# Antibody Fv variants against a YopX protein domain-containing protein

The target is a YopX protein domain-containing protein from Bacteroidota: MIPFKEIKIGDFIMANNDGDIRQGEVTDINGDEKQICVDTGQEFWYELNQLSAIPLTEEQLLKLKFTKEQHEDGSVKYKKDSFRILIHSKDEFSNFEIWYRDEKRHITQPIGVHNLQNHFHDMTKVYLNEAISN

The starting Fv, numbered sequentially along each chain: VH: EVQLVQSGAEVKKPGSSVKVSCKASGGSFRDSSISWVRQAPGQGLEWMGGIIPIYGTTNYAQKFQGRVTITADESTSTAYMELSSLRSEDTAVYYCARGPPGTPGSYWDSWGQGTLVTVSS VL: NFMLTQPHSVSESPGKTVTISCTRSSGDIGGSFVYWYQQRPGSAPTTVIYRNYRRPSGVPDRFSGSIDSSSNSASLTISGLKTEDEADYYCQSSDRSIRQGVFGGGTKLTVL

Backbone model:
Amino acid sequence: MIPFKEIKIGDFIMANNDGDIRQGEVTDINGDEKQICVDTGQEFWYELNQLSAIPLTEEQLLKLKFTKEQHEDGSVKYKKDSFRILIHSKDEFSNFEIWYRDEKRHITQPIGVHNLQNHFHDMTKVYLNEAISN
Amino acid sequence: EVQLVQSGAEVKKPGSSVKVSCKASGGSFRDSSISWVRQAPGQGLEWMGGIIPIYGTTNYAQKFQGRVTITADESTSTAYMELSSLRSEDTAVYYCARGPPGTPGSYWDSWGQGTLVTVSS
Amino acid sequence: NFMLTQPHSVSESPGKTVTISCTRSSGDIGGSFVYWYQQRPGSAPTTVIYRNYRRPSGVPDRFSGSIDSSSNSASLTISGLKTEDEADYYCQSSDRSIRQGVFGGGTKLTVL
């Protein structure tokens, strides 16, 4: 279950409609009822317990238009403009670093795509989904 | 594809009411939001309110609260906007617009042709 | 309740690029989606950008939307400007705390 405070307009998340689990974009938020509108091909309102994170993986980073740079020591750098993600060991998304220019953050647990979107915007002031919309 | 067809132009006296219809075709009506937007001559667009039929919810612009009533009839796929206590400044083109069932004032993928309402004595 | 402020008019020559701004007076511009509508004289509006950046089917890719959190604004950019782009352009968003739709004042684009 994603904490309500983590969910922002434009975040990518999973929505479960009676066992039909699909990836979608957050289109609306009702703070009073803690309900989230998600477009999975059709917009519906969901309770928090129907929502889950899209695990951050290399596949997801490539879909988000990051470019991959493989290093000889086994580490992988994913780049988008000046934003960097350093994965210390291939496919190890539980302990890694992100940075933008002089600002660095150490991520010490697995995160969702929506968490990366929020970090990206907080650090760069650009929305990650803007880059993939065009 | 969704099309929105509105009722014809109307001439009304001050103090009366007007009810404009907006019939949707070529798409799901109950799974949509229907919003009403007006435009006075030479002026910009002004949101009046909307309805989301599947949730049975309405929401009205504060300026029109108490004067506007928005309803929907799922059996005919028609939304209605009724504006009461008309004044000369209510002379405008009234548009309906259809979008996903988000909050009122969100995305609209279809617009009706507009209905001119003239309020004059 | 917040306001969206647009320039009253902009002009540019065919083939050039124009940017129309939409500045939100309070609260974060990214707190709700921004939409852009084109209205030619005597016509109903049509949507040219939805959900900040996206183009509906049939809208040329020379139309693009962006969000700038530093200036708390959205922008509509039209590249390769054509005479048929001459129209009024409105941004729109929602005040989610009070469930109100909000339009910008509109921008008249003249193509000279």

All structures and binding outcomes here come from prediction, and none has been measured.

## Light-chain R96P

Should the binder carry light-chain R96P, its predicted affinity falls. R96 lies against target I9, forms a salt bridge with D28 and hydrogen-bonds to the I29 backbone. The proline design cannot be placed reliably, plausibly because proline has neither a charge nor a hydrogen-bond donor. The start remains the baseline.

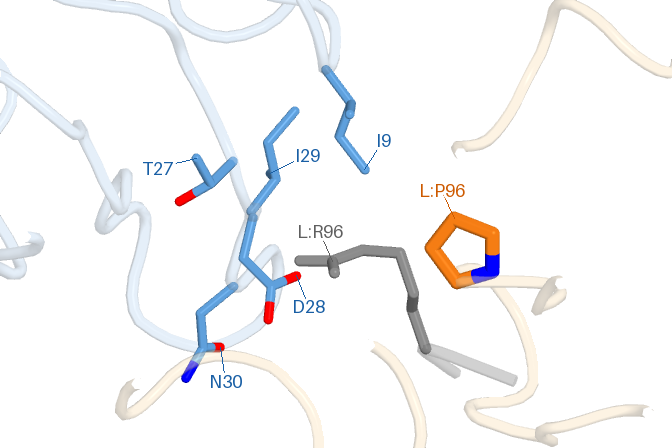
Light-chain R96P, with the old side chain gray, the new one orange, and target I9, T27, D28, I29 and N30 blue. Dashes in these pictures mark polar contacts in a single prediction; a bond that most other predictions lack is treated as absent in the text.

## Light-chain G31D

Light-chain G31D is predicted to be affinity-enhancing. Glycine and aspartate both merely graze target I9, so the contacts do not explain the gain. This design becomes the baseline.

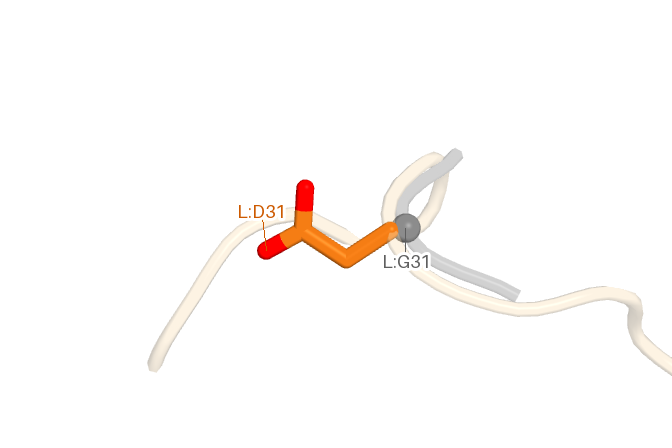
Light-chain G31D, with no target residue close enough to be drawn.

## Heavy-chain Y55H

According to the structural model, heavy-chain Y55H greatly decreases binding. Y55, in CDR-H2, rests against target W45, whereas the histidine design has no dependable bound structure. A smaller, more polar ring probably covers the tryptophan less well. Y55 stays.

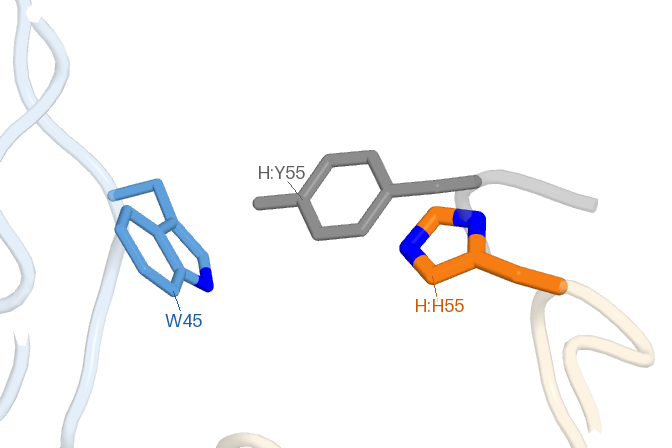
Heavy-chain Y55H beside target W45.

## Light-chain Y53N

With light-chain Y53N, computed affinity falls sharply. Y53, in CDR-L2, lies across target N129, E130 and S133. The model cannot settle on a complex with asparagine, which may be too small to replace the ring's broad surface. The baseline is unchanged.

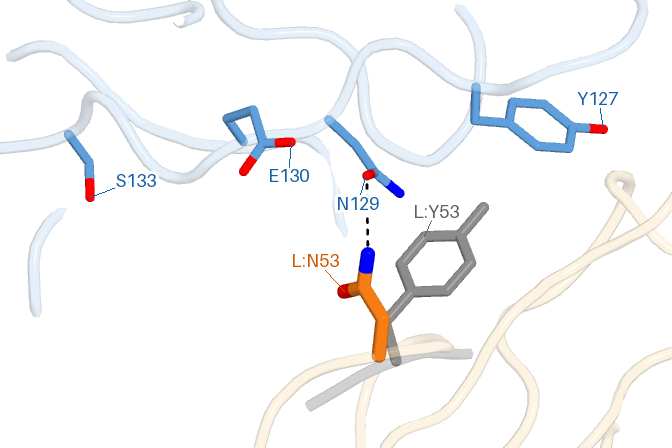
Light-chain Y53N with target Y127, N129, E130 and S133.

## Light-chain G30V

In the modelled complex, light-chain G30V is a strongly affinity-reducing mutation. G30, in CDR-L1, only brushes target I9 and Y127, and the valine design has no reliable placement. A branched side chain may crowd the site or distort the loop, so glycine stays.

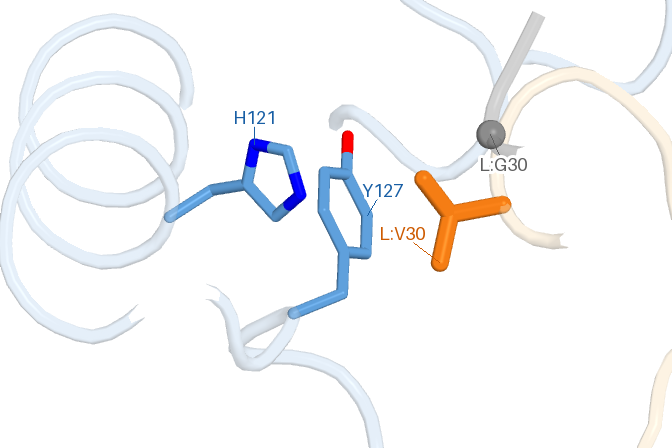
Light-chain G30V near target H121 and Y127.

## Light-chain Y53L

Should the binder carry light-chain Y53L, its affinity is expected to drop steeply. Tyrosine's packing against target N129, E130 and S133 gives way to an uncertain complex. Since neither polar asparagine nor hydrophobic leucine substitutes, the site seems to favor a large, flat ring. Y53 is kept.

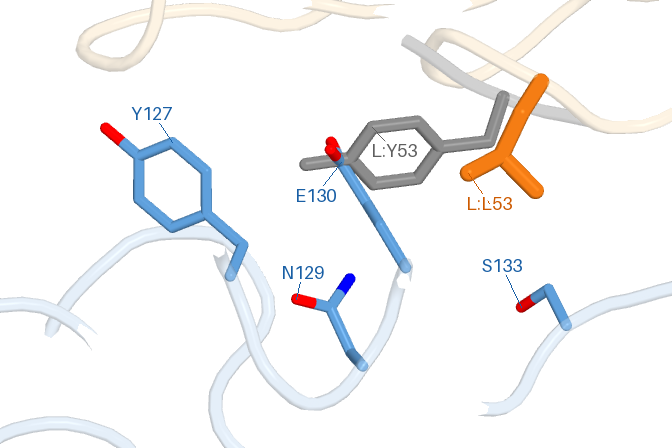
Light-chain Y53L with target Y127, N129, E130 and S133.

## Heavy-chain Y55N/light-chain R51K

Heavy-chain Y55N/light-chain R51K is predicted to be strongly affinity-lowering. In the baseline, Y55 meets target W45, while R51 forms salt bridges with target E25, D39 and E43 and presses against T27 and D39. The double mutant yields no trustworthy structure. Asparagine removes a ring, and lysine keeps the charge but lacks arginine's broad guanidinium group, which can engage several carboxylates. Either mutation could be responsible, and neither is carried forward.

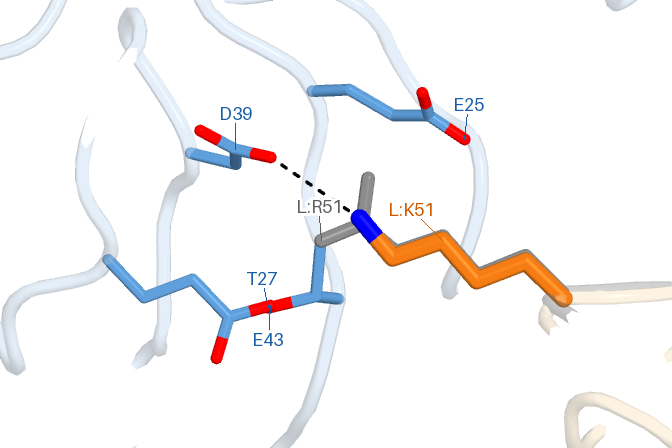
Light-chain R51K among target E25, T27, D39 and E43.

## Heavy-chain T103S

According to the structural model, heavy-chain T103S increases binding. T103, in CDR-H3, hydrogen-bonds to target D28 through both backbone and side chain, while serine makes only marginal contact. Elsewhere, heavy-chain Y55 gains a hydrogen bond to the target W45 backbone, and heavy-chain P101 gains packing against target E43. Removing a methyl group may let the heavy chain settle toward these residues. This design becomes the baseline.

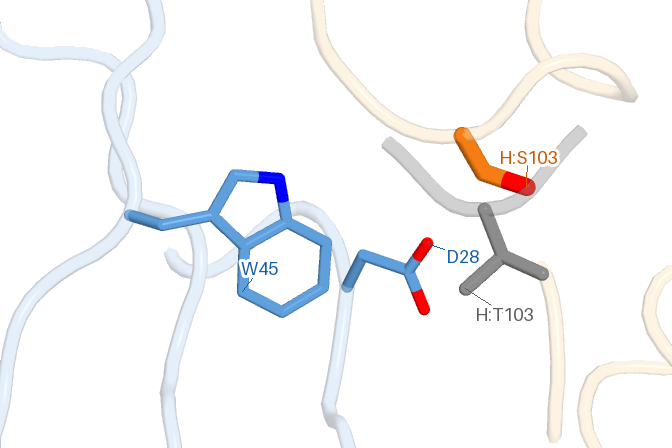
Heavy-chain T103S with target D28 and W45.

## Heavy-chain W108L/light-chain F33Y

With heavy-chain W108L/light-chain F33Y, predicted affinity rises. Heavy-chain position 108 has no consistent target contact before or after. Light-chain Y33 keeps phenylalanine's packing against target I9, G10 and T27 and adds a hydrogen bond to E25. Meanwhile, light-chain R96 trades its contact with target I9 and its bond to the I29 backbone for packing against I29. The new hydroxyl is a plausible contributor, but no design separates the two mutations. Both enter the baseline.

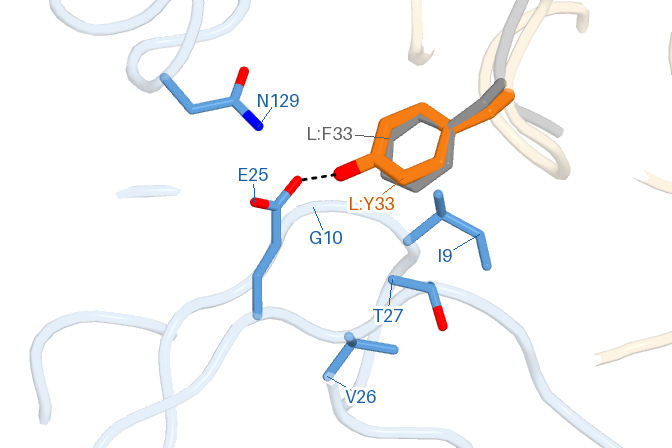
Light-chain F33Y with target I9, G10, E25 and T27.

## Light-chain G30F

In the modelled complex, light-chain G30F is an affinity-reducing mutation. Where glycine makes little contact, phenylalanine lies against target H121 and Y127, and its backbone hydrogen-bonds to Y127. However, light-chain I67 loses target Y127, light-chain S69 loses its bond to target H121, and light-chain Y53 loses target S133. Taken with valine, this suggests that added bulk here disturbs the surrounding fit. G30 stays.

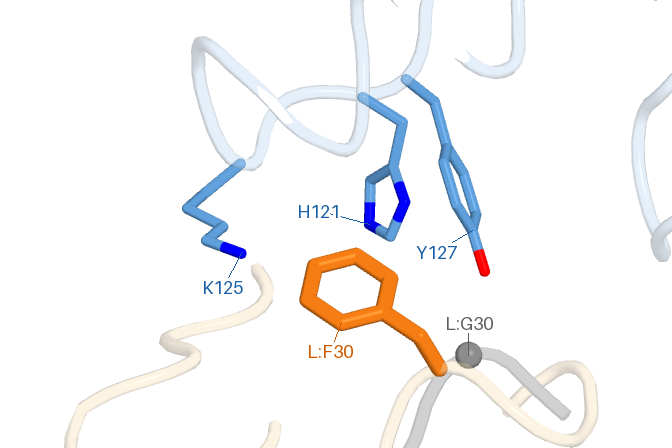
Light-chain G30F near target H121, K125 and Y127.

## Light-chain R54K

Should the binder carry light-chain R54K, its computed affinity falls. Lysine preserves the salt bridge with target E25 but loses arginine's hydrogen bond and packing with S133, probably because it cannot span both partners. A new bond from light-chain Y33 to the target V26 backbone apparently does not compensate. The baseline keeps R54.

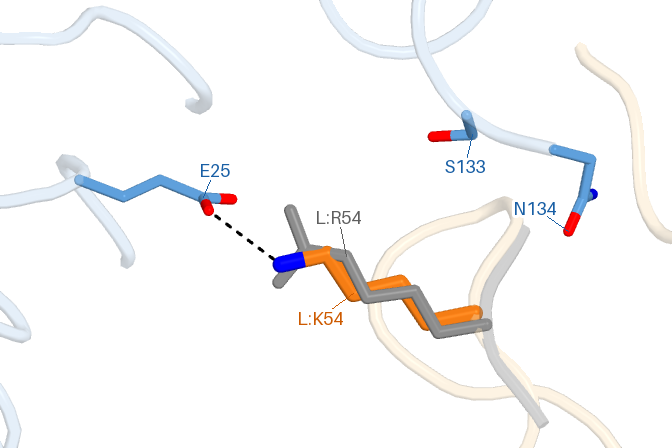
Light-chain R54K with target E25, S133 and N134.

## Light-chain S94L

Light-chain S94L is predicted to be affinity-enhancing. S94, in CDR-L3, has no persistent target contact, and leucine only skims target D28. Farther away, the backbones of light-chain Y53 and R55 gain hydrogen bonds to target N134, and R55 also packs against it. A backbone bond from heavy-chain S103 to target D28 is lost. Leucine may act indirectly, by adjusting how the loops sit. This design becomes the baseline.

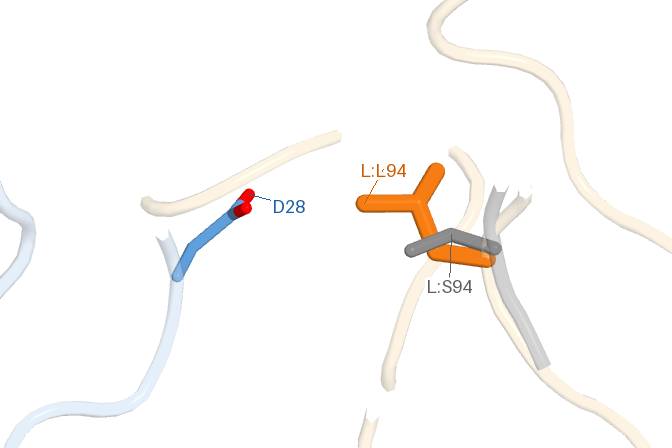
Light-chain S94L beside target D28.

## Light-chain Y33R

According to the structural model, light-chain Y33R greatly decreases binding. Y33 covers target I9, G10 and T27 and bonds to E25, while the arginine design cannot be positioned with confidence. Arginine could in principle pair with the glutamate, but this patch seems to need the ring shared by phenylalanine and tyrosine. Y33 stays.

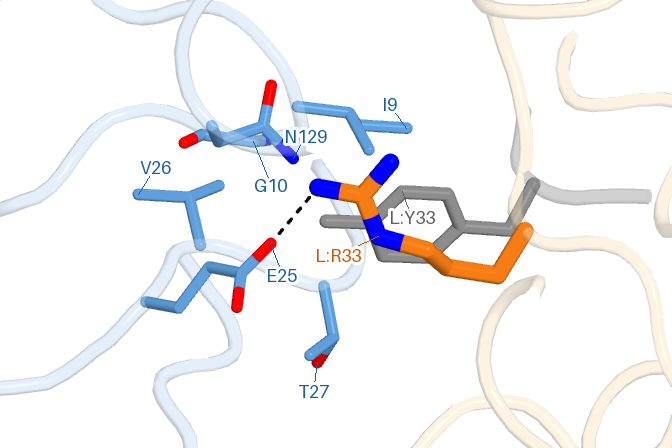
Light-chain Y33R with target I9, G10, E25 and T27.

## Heavy-chain S103T/light-chain L94N

With heavy-chain S103T/light-chain L94N, predicted affinity falls sharply. Both positions only graze target D28, before and after. Light-chain R55 loses its backbone bond and packing with target N134, although light-chain Y33 gains a bond to the target G10 backbone and light-chain Y53 gains contact with target N129. The design replaces two previously favored residues, and their shares of the loss cannot be separated. The baseline stands.

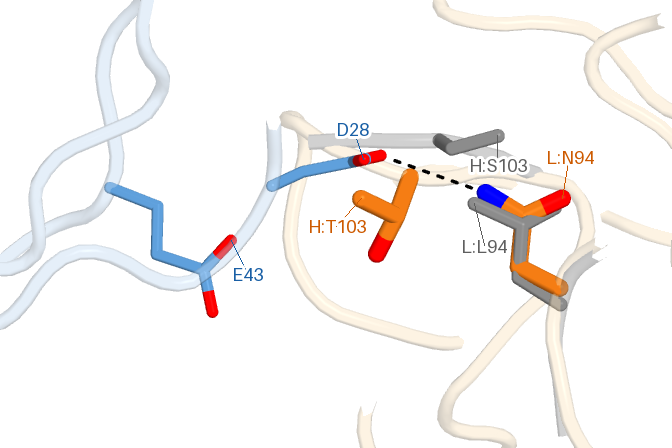
Heavy-chain S103T/light-chain L94N with target D28 and E43.

## Light-chain L94H

In the modelled complex, light-chain L94H is a strongly affinity-reducing mutation. Histidine hydrogen-bonds to target D28, which leucine scarcely reaches, so the contacts do not account for the loss. Serine, asparagine and histidine are all polar, hinting that hydrophobic character matters more here than a direct bond. L94 is kept.

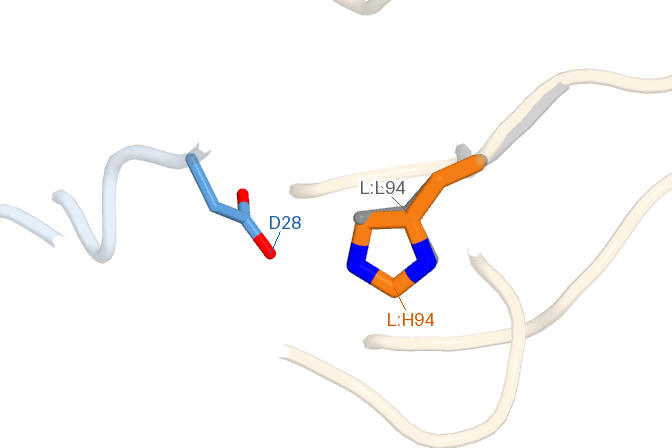
Light-chain L94H beside target D28.

## Light-chain Y33L/Y53H

Should the binder carry light-chain Y33L/Y53H, its affinity is expected to drop steeply. L33 still meets target I9 and T27 but loses G10 and the E25 bond. H53 keeps target E130 and bonds to N129, but gives up S133 and N134. Heavy-chain Y55 loses its packing, and heavy-chain G102 its backbone bond, with target W45. Light-chain R51 exchanges its salt bridge with target E43 for packing against T27, and heavy-chain S103 gains a bond to target D28. The disturbance thus reaches both chains, though it cannot be assigned to either mutation alone. Neither is kept.

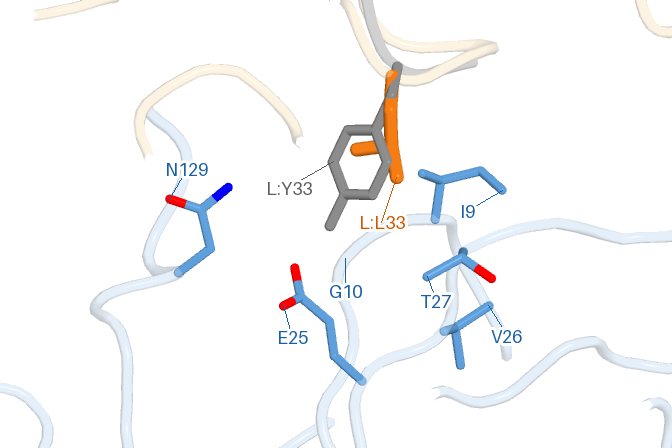
Light-chain Y33L with target I9, G10, E25 and T27.

## Heavy-chain T103S/W108L with light-chain G31D/F33Y/S94L

This combination is the best design overall. Its interface is modelled with confidence, and its predicted binding is far better than that of the start.

Its sequence: VH: EVQLVQSGAEVKKPGSSVKVSCKASGGSFRDSSISWVRQAPGQGLEWMGGIIPIYGTTNYAQKFQGRVTITADESTSTAYMELSSLRSEDTAVYYCARGPPGSPGSYLDSWGQGTLVTVSS VL: NFMLTQPHSVSESPGKTVTISCTRSSGDIGDSYVYWYQQRPGSAPTTVIYRNYRRPSGVPDRFSGSIDSSSNSASLTISGLKTEDEADYYCQSLDRSIRQGVFGGGTKLTVL

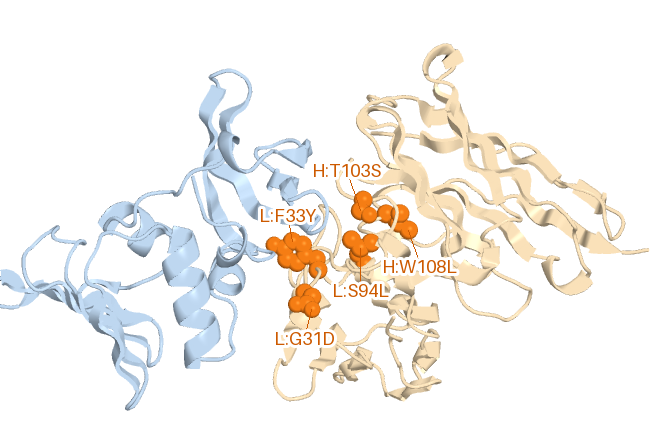
The whole final complex, with the target pale blue, the binder pale orange and side chains that differ from the start as orange spheres.

The predictions favor arginines facing the target's acidic strands. Light-chain R51 pairs with target E25, D39 and E43, and light-chain R54 links target E25 and S133. In the final complex, light-chain R96 holds target I29 while light-chain R99 supplies the salt bridge to target D28.

Around these charges, the models favor tyrosines: heavy-chain Y55 on target W45, light-chain Y33 over target I9, G10 and T27, and light-chain Y53 against target E130 and S133. Heavy-chain P100, P101 and G102 add contacts with target E43 and W45. At positions with little direct contact, the preference is for serine at heavy-chain 103 and for glycine, aspartate and leucine at light-chain 30, 31 and 94, respectively.

The predictions disfavor replacing the tyrosines, shortening the arginines even to lysine, adding bulk at light-chain 30 or placing a polar residue at light-chain 94, even when the mutation makes a new contact of its own.